Scientist: The target is alginate O-acetyltransferase AlgF from Deinococcus sp. KNUC1210.

Target sequence: MNRSLPLLISLSLLTAAPVLAQDTLYQAAPPANAAFVRVVNAVEGAPLPVTLSGQPFDAALASREVSAYHVVPEGSPLLAVPPLKLSQPLKIEAGHFYTVALTGTRGKATLTVLGESTSPSVTQARVSFYNLGAGAASLLTSDGKVTLFKSLAPLSARSMNVNPVNVQLRVDQDTHTLTTLAVTRLQARQSYSVFVFGGASATATWVPSSTKP

Starting binder: DEDDDDFDFDLEPDPDDSPADRRAKRDLRRWIRHAKRVIAEDGDPETRRNVRRQLRRLQRALREGGLEAVDHPFNFLVMFMEYIGKPPADDDD

This is the structural model for those sequences.
């Protein structure tokens, strides 16, 4: 299990001034009705700020960077990328994990909530595969003998639980190997993500499930 | 102020448990014990309330679907406890 350095949950009660006067007559939604949300920037160019409900989410999310997970209250918070004049309310249910992809070009970008994740189990790891590239991509063992995900379409994600194993995976795109990933020990109770990025120098990478900025 | 009868988890070891179920029950008991300690002892009422809610979600999943149904809410509890900086201490057992 990966251990993240702690972050304090500090602002589940950020509200307008009236909340400071609230008393026991309110039934406010509990702050623990939250989910985890992360954002991946697949737009080329300079880093982009991301906000959620007007508050900073990431001050400068670099191209090909995946943010840490943040705890986000359930509901319909507004995710925005102000320099791109892009905003979208998310549909957040408590107890879930969300990956939001920023894709396209700076003049024509979109936000997409990518697939629900399964969770690892006490006996299995979870491997998630996110294709933010331009063509179909496959995830398989480096020797080509075992395919985990075959021909995953652009702007989609898939996950599976796998037994613990030391493995070297690779990503193929079309008919060629795009990237051979580092040898990874897949462990029970752990989550592992592979992201495929397109553009001038298409590539793929492992991304940890991190709550640290 | 809240009675915690809602936190009765049916996780007693069973001689017929598979090795995987034994591990699952052990892991669950460890994290639940730690979460209950946070609920009882942490000085921040918001932290206590948040952890209590996560335990209720876990209890509901276990009650409604057994060990097979708890992987997701358990993973969430673990991630949440680590996010707020309250992982279990490496003590004993």
């Amino acid at each position: 299990m990966n251990r993240s350095l702690p972050l304090l949950i500090s602002l589940s009660l950020l509200t307008a001034a009236p909340v400071l006067a609230q008393d026991t007559l309110y039934q406010a939604a509990p702050p623990a009705n939250a989910a985890f949300v992360r954002v991946v920037n697949a737009v080329e160019g300079a880093p982009l700020p991301v906000t959620l409900s007007g508050q900073p989410f990431d001050a400068a999310l670099a191209s090909r960077e995946v943010s840490a997970y943040h705890v986000v209250p359930e509901g319909s918070p507004l995710l925005a990328v102000p320099p791109l004049k892009l905003s979208q309310p998310l549909k957040i249910e408590a107890g879930h994990f969300y990956t939001v992809a920023l894709t396209g070009t700076r003049g024509k970008a979109t936000l997409t909530v990518l697939g629900e994740s399964t969770s690892p189990s006490v006996t299995q790891a979870r491997v998630s595969f996110y294709n933010l590239g331009a063509g179909a991509a496959s995830l398989l063992t480096s020797d080509g003998k075992v395919t985990l995900f075959k021909s995953l379409a652009p702007l989609s994600a898939r996950s599976m639980n796998v037994n613990p194993v030391n493995v070297q995976l690779r990503v193929d795109q079309d008919t060629h190997t795009l990237t051979t990933l580092a040898v990874t020990r897949l462990q029970a109770r752990q989550s592992y993500s592979v992201f495929v990025f397109g553009g001038a120098s298409a590539t793929a990478t492992w991304v940890p499930s991190s709550t640290k900025p | 102020d809240e009675d915690d009868d809602d936190f009765d988890f049916d996780l007693e070891p069973d001689p017929d448990d598979s090795p995987a179920d034994r591990r699952a029950k052990r892991d669950l008991r460890r994290w639940i014990r730690h979460a209950k300690r946070v609920i009882a002892e942490d000085g921040d009422p918001e932290t206590r309330r948040n952890v209590r809610r996560q335990l209720r979600r876990l209890q509901r999943a276990l009650r409604e679907g057994g060990l097979e149904a708890v992987d997701h809410p358990f993973n969430f509890l673990v991630m949440f406890m680590e996010y707020i900086g309250k992982p279990p201490a490496d003590d004993d057992d």

All structures and binding outcomes here are predictions from modeled complexes, not measurements.

The first design changes the binder with R23S and N50Y. Arg23 grazes the target's Val122 and Thr123, while Asn50 rests on its Ala32 and hydrogen-bonds to that backbone. What happens?

Colleague: It scores below the starting binder, which remains the running best. Ser23 has no lasting contact, and the binder shifts. Tyr50 lies against the target's Pro31 and Ala32 without the hydrogen bond, a possible cost, though either change could be responsible.

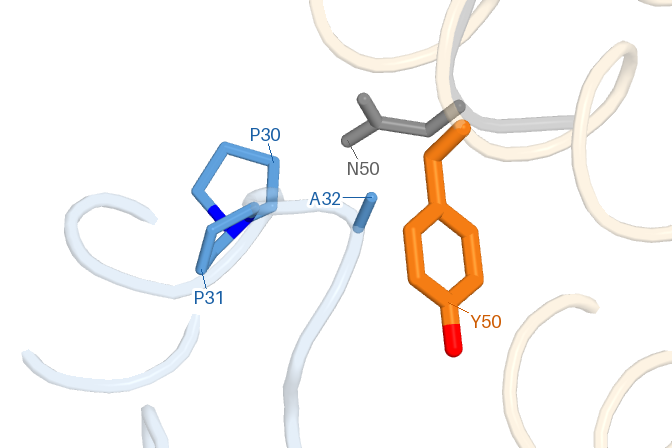
N50Y near the target's Pro31 and Ala32, with the old binder overlaid on the new pose (old side chain gray, new orange, target blue). Here and below, any dashes link polar atoms that lie close in one sampled model; the description keeps to bonds found in a majority of the models.

Scientist: What about N50F with F74D? Besides Asn50, that replaces binder Phe74, which leans on the target's Arg189.

Colleague: Predicted affinity decreases sharply, and no reliable placement of the binder emerges. Phenylalanine cannot make Asn50's side-chain hydrogen bond, and aspartate lacks Phe74's broad surface, so both may contribute.

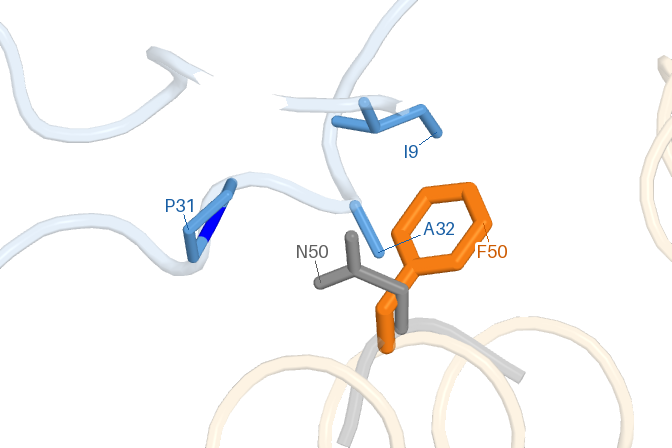
N50F overlaid on the earlier pose, beside the target's Pro31 and Ala32.

Scientist: Next are N75G and F76L, in the binder's third helix. Asn75 hydrogen-bonds to the target's Ser119 and touches Pro120. Phe76 sits against the target's Ala35, Phe36, Gly95 and Phe97.

Colleague: The pair is predicted to destabilize the complex greatly, leaving its arrangement uncertain. Glycine removes a polar side chain and tends to loosen helices, while leucine may cover the aromatic patch less well.

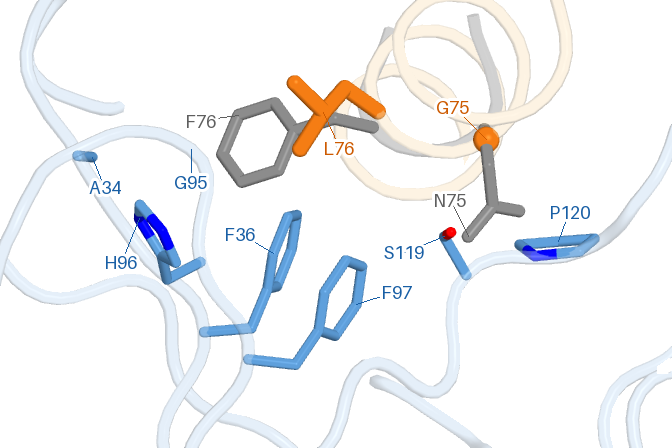
N75G and F76L with the target's Phe36, Phe97, Ser119 and Pro120.

Scientist: And F76I with E82R? Binder Phe76 occupies that aromatic patch, while Glu82 has no consistent partner on the target.

Colleague: This scores far below the running best, again without a trustworthy pose. I suspect a branched aliphatic group cannot replace the flat ring, although Arg82's effect isn't separated out.

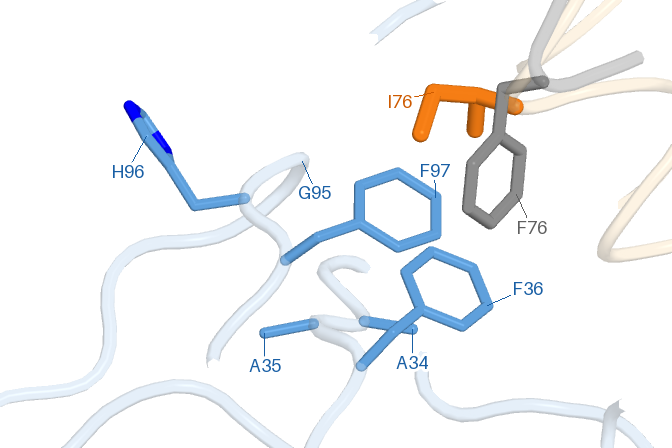
F76I beside the target's Ala35, Phe36, Gly95 and Phe97.

Scientist: Suppose the binder takes R53K and N75I. Arg53 touches the target's Ala32, and Asn75 has its bond to Ser119.

Colleague: We expect a much weaker binder. Lys53 hydrogen-bonds to the target's Asn33, and Ile75 meets its Pro120 and Arg189. The binder moves, and both position 75 and His72 lose their hydrogen bonds to the target's Ser119, which may explain the drop.

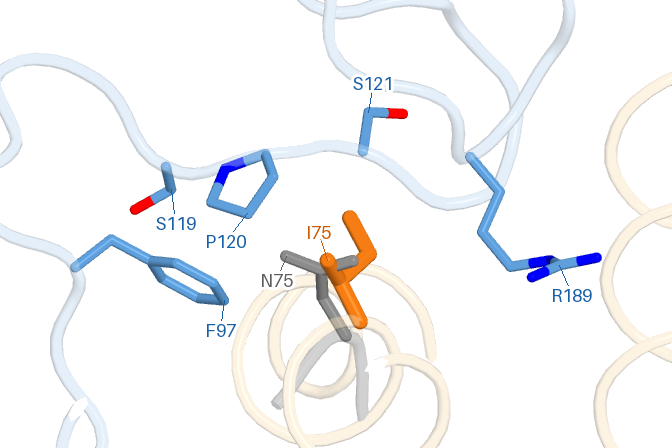
N75I among the target's Ser119, Pro120 and Arg189.

Scientist: How about E46R and N75Q? Binder Glu46 only brushes the target's Pro31, and glutamine lengthens Asn75, the partner of the target's Ser119, by one carbon.

Colleague: Predicted affinity falls steeply. Arg46 reaches the target's Ala29, and Gln75 contacts its Phe97, Ser119 and Pro120 but makes no hydrogen bond. The longer amide may be poorly positioned, though Arg46 could share the blame.

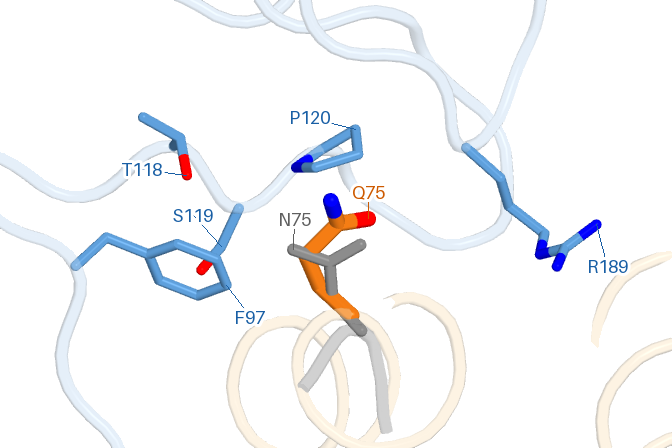
N75Q near the target's Phe97, Ser119 and Pro120.

Scientist: Now E82H and Y83V. Binder Glu82 has no regular contact, but Tyr83 lies against the target's Phe36, His70, Val71 and Thr211.

Colleague: That design scores well below the running best, and its docking is too uncertain to read contacts from. Valine is smaller than tyrosine and less comfortable in a helix, either of which might matter.

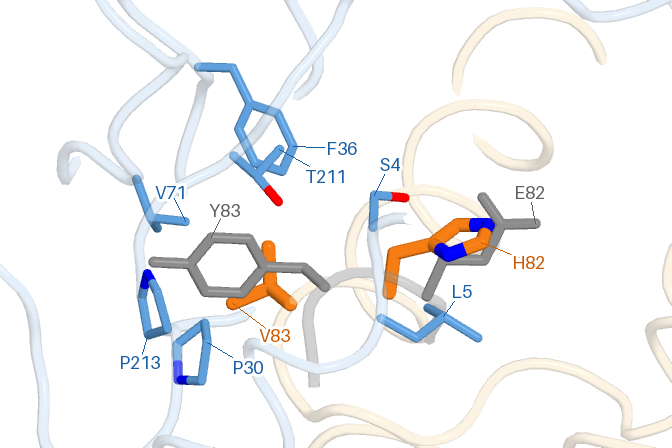
E82H and Y83V with the target's Phe36, Val71 and Thr211.

Scientist: What does Y83W do alone, putting a larger ring on those four target residues?

Colleague: It is predicted to destabilize the complex. Trp83 keeps the target's Phe36, Val71 and Thr211, and trades His70 for Pro30. Tyrosine's particular shape or hydroxyl may suit this spot better than extra bulk.

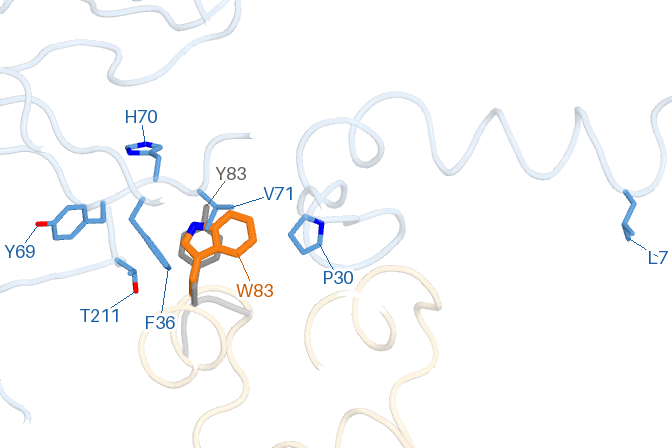
Y83W against the target's Pro30, Phe36, Val71 and Thr211.

Scientist: Take E82Q with Y83V, neutralizing the binder's unengaged Glu82 and removing the ring that meets the target's Phe36 and its neighbors.

Colleague: This is expected to be a far weaker binder. Gln82 stays unengaged, while Val83 touches the target's Phe36, Val71 and Thr211 but not His70. Binder Asn50 also loses its bond to the target's Ala32. Both valine designs change position 82 too, so valine's share is unknown.

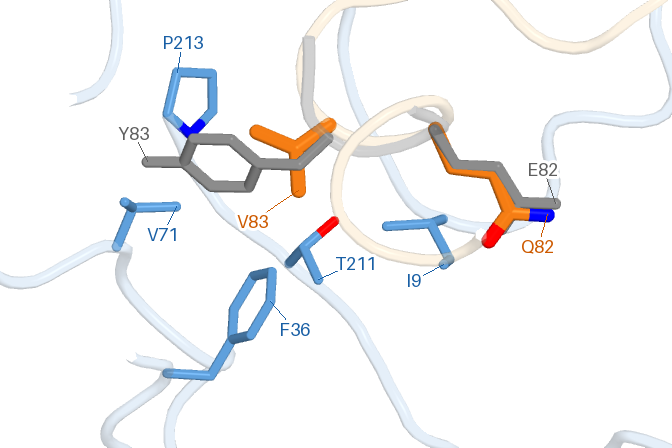
E82Q and Y83V near the target's Phe36, Val71 and Thr211, with the old binder overlaid on the new pose.

Scientist: Then H72Q with Y83T? Along with Tyr83, this replaces binder His72, which touches the target's Phe97 and hydrogen-bonds to Ser119 and the Gly95 backbone.

Colleague: Predicted affinity decreases. On the target, Gln72 retains only the Gly95 bond, and Thr83 only Val71 and Thr211. Either reduced footprint could account for it.

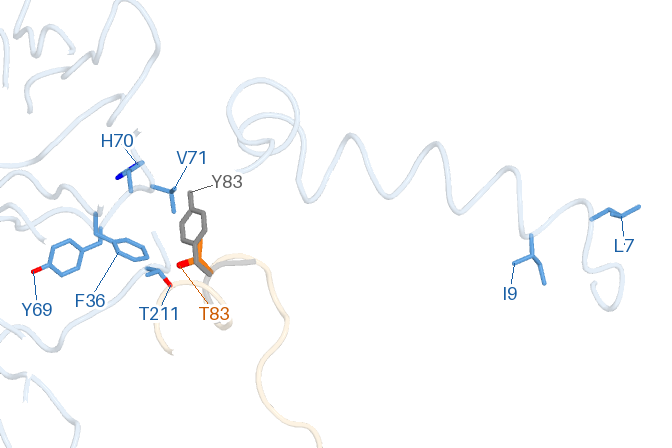
Y83T beside the target's Phe36, His70, Val71 and Thr211.

Scientist: And Y83T alone, giving up the tyrosine's spread from the target's Phe36 to Thr211?

Colleague: It scores below the running best too, so the previous drop doesn't require Gln72. Thr83 reaches just the target's Phe36 and Val71. Binder Asp27 gains a salt bridge to the target's Arg189, apparently not enough to compensate.

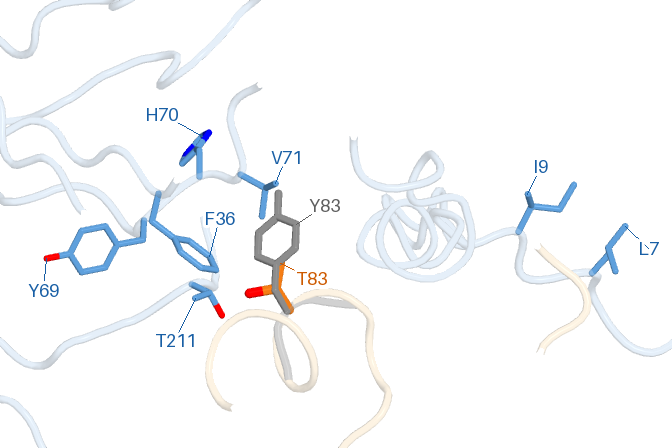
Y83T with the target's Phe36, Val71 and Thr211.

Scientist: What about H72E, placing an acid where the binder's histidine meets the target's Gly95, Phe97 and Ser119?

Colleague: It is predicted to stabilize the complex and becomes the running best. Glu72 gives up the old hydrogen bonds but forms one to the target's His96, while nestling against His96, Phe97 and Ser119. A carboxylate is a good acceptor for histidine, which plausibly explains the gain. Binder Asp27 also pairs with the target's Arg189, and Ala20 touches its Thr123.

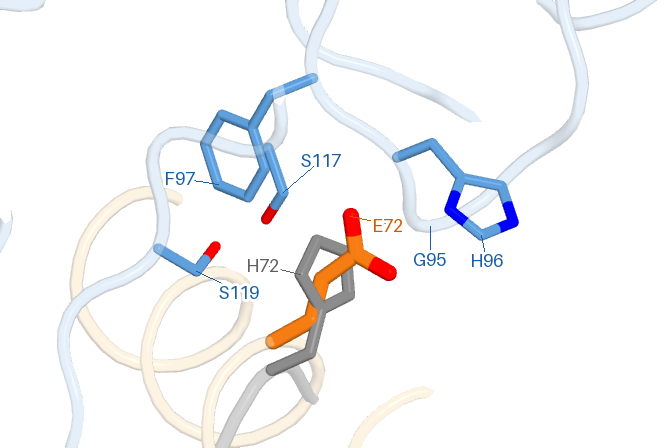
H72E among the target's Gly95, His96, Phe97 and Ser119.

Scientist: With Glu72 carried forward, consider T47L and F76G. Binder Thr47 skims the target's Pro30, and Phe76 now covers its Ala34, Ala35, Phe36, Gly95 and Phe97.

Colleague: Predicted affinity drops a long way. Leu47 still only skims Pro30, while Gly76 hardly reaches Phe36 or Phe97. Binder Phe80 and Tyr83 also lose the target's Phe36. As with the leucine and isoleucine designs, the missing ring is the likeliest cause, though it is never removed alone.

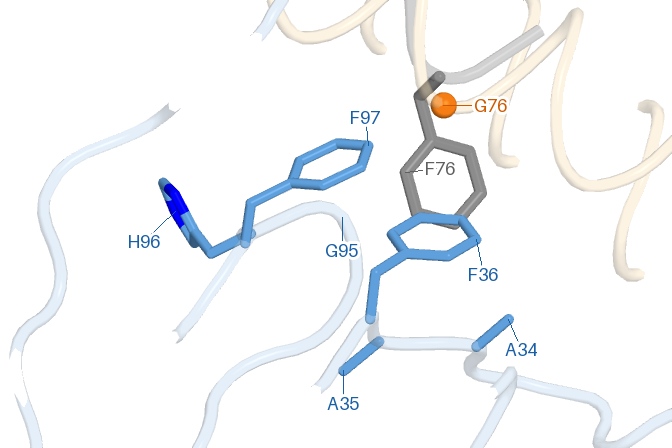
F76G facing the target's Ala34, Phe36, Gly95 and Phe97.

Scientist: How does N75E fare? Binder Asn75 currently contacts the target's Phe97, Ser119 and Pro120, with a hydrogen bond to the serine.

Colleague: We expect a weaker binder than the running best. Glu75 touches the same three residues without that bond, suggesting that the short amide fits better here.

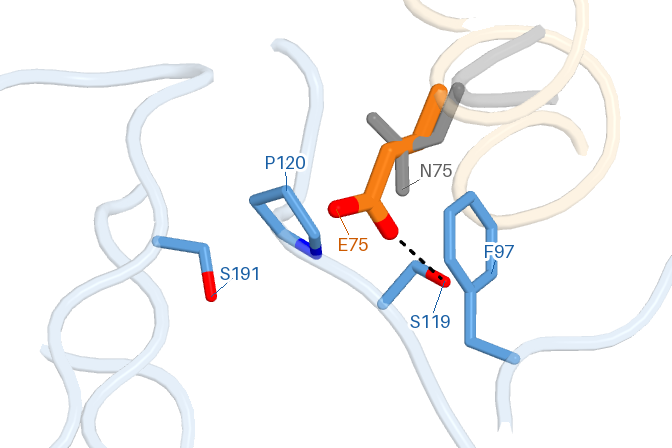
N75E beside the target's Phe97, Ser119 and Pro120.

Scientist: Next come H34G and E46D. His34, in the binder's first helix, has no stable target contact, and Glu46, in the second, grazes the target's Ala29, Pro30 and Ala32.

Colleague: Predicted affinity increases, so both changes join Glu72 in the running best. Asp46 settles against the target's Ala32, Gly34 makes no lasting contact, and binder Tyr83 loses the target's Phe36. The shorter acid may fit this loop better, but the contacts don't clearly explain the gain or show which change earns it.

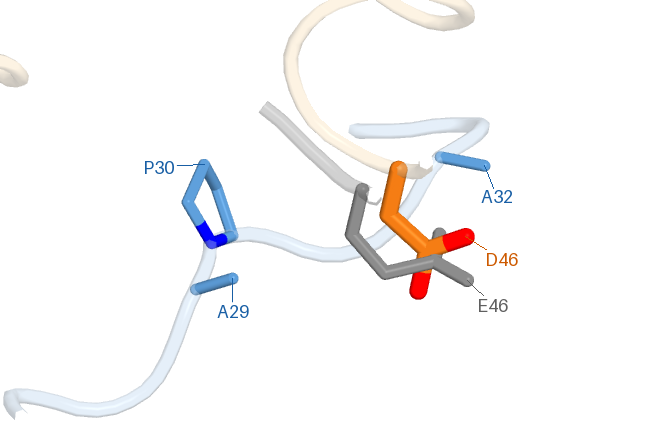
E46D near the target's Ala29, Pro30 and Ala32.

Scientist: On that background, what does D71I do? Binder Asp71 lies along the target's Ser119, Pro120 and Ser121.

Colleague: It is predicted to destabilize the complex severely. Ile71 keeps Pro120 and Ser121, but the binder shifts and its Glu72 no longer rests on the target's His96 and Phe97. A branched hydrophobic group probably suits this serine-rich loop poorly and unsettles its neighbor.

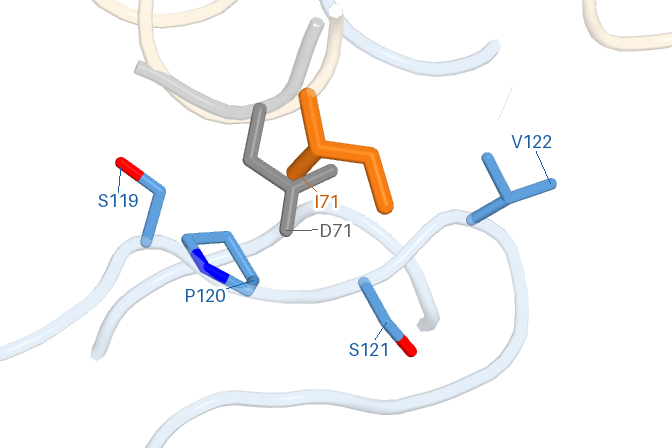
D71I along the target's Ser119, Pro120 and Ser121, with the old binder overlaid on the new pose.

Scientist: And A24P, where the binder's alanine touches the target's Val122?

Colleague: It scores about level with the running best and isn't kept. Pro24 maintains the contact, although binder Ala20 loses the target's Thr123. Either small nonpolar residue seems adequate.

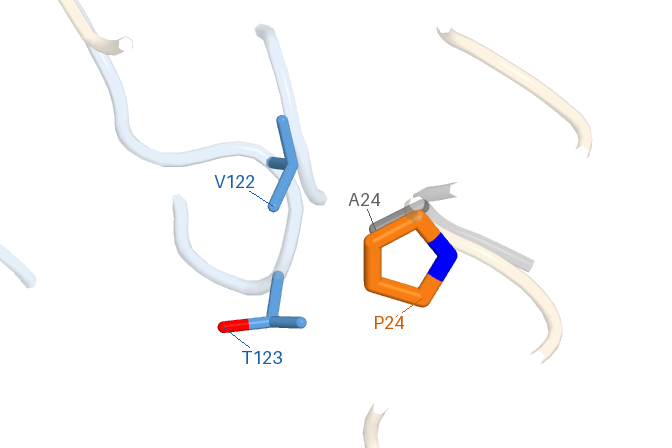
A24P next to the target's Val122 and Thr123.

Scientist: What about D46R with N75E? Binder Asp46 rests on the target's Ala32, and Asn75 still bonds to its Ser119.

Colleague: Predicted affinity is essentially unchanged, and the running best stands. Arg46 only brushes the target's Ala29 and Pro30, and Glu75 contacts its Phe97, Ser119 and Pro120 without the hydrogen bond. N75E alone scored lower earlier, so its cost seems to depend on context, in a way the contacts don't explain.

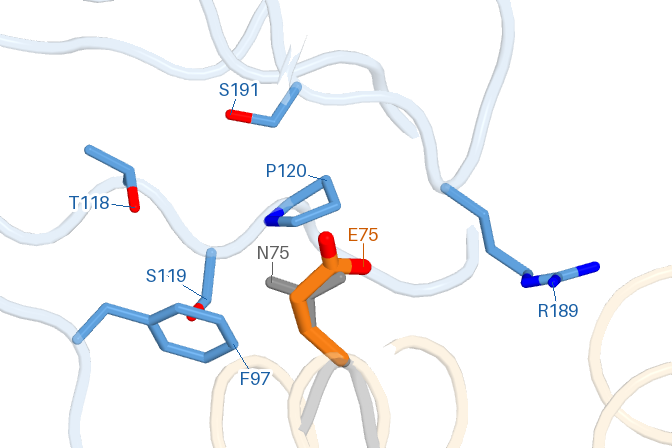
N75E with the target's Phe97, Ser119, Pro120 and Arg189.

Scientist: Which design is best overall?

Colleague: The one carrying H34G, E46D and H72E. It scores far above the starting binder, with a confidently modeled interface.

Its sequence: DEDDDDFDFDLEPDPDDSPADRRAKRDLRRWIRGAKRVIAEDGDPDTRRNVRRQLRRLQRALREGGLEAVDEPFNFLVMFMEYIGKPPADDDD

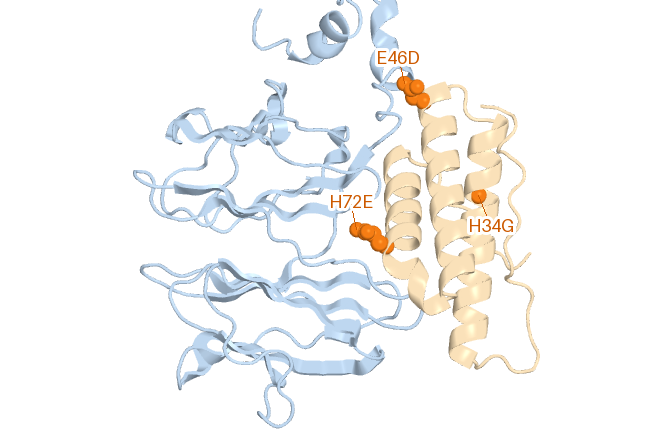
The final complex, with the target pale blue, the binder pale orange and side chains that differ from the start as orange spheres.

Scientist: So what does this target want from a binder?

Colleague: The predictions favor an interface centered on the binder's third helix. Phe76 supplies a ring for the target's Phe36 and Phe97, supported by Met79 and Phe80, and tyrosine is preferred at 83, near the target's Val71. Beside these, they favor polar residues: Glu72 for the target's His96, Asp71 along its Ser119 to Ser121 loop, and Asn75 for Ser119, though glutamate there is tolerated in one setting.

At the edges, the best model places binder Asp46 and Asn50 at the target's Ala32, a small nonpolar residue at 24 against its Val122, and Asp27 and Phe74 against its Arg189. The predictions argue against isoleucine at 71, and tryptophan or threonine at 83. From paired changes only, they also discourage losing the ring at 76, aromatics at 50, aspartate at 74, valine at 83, and glycine, isoleucine or glutamine at 75.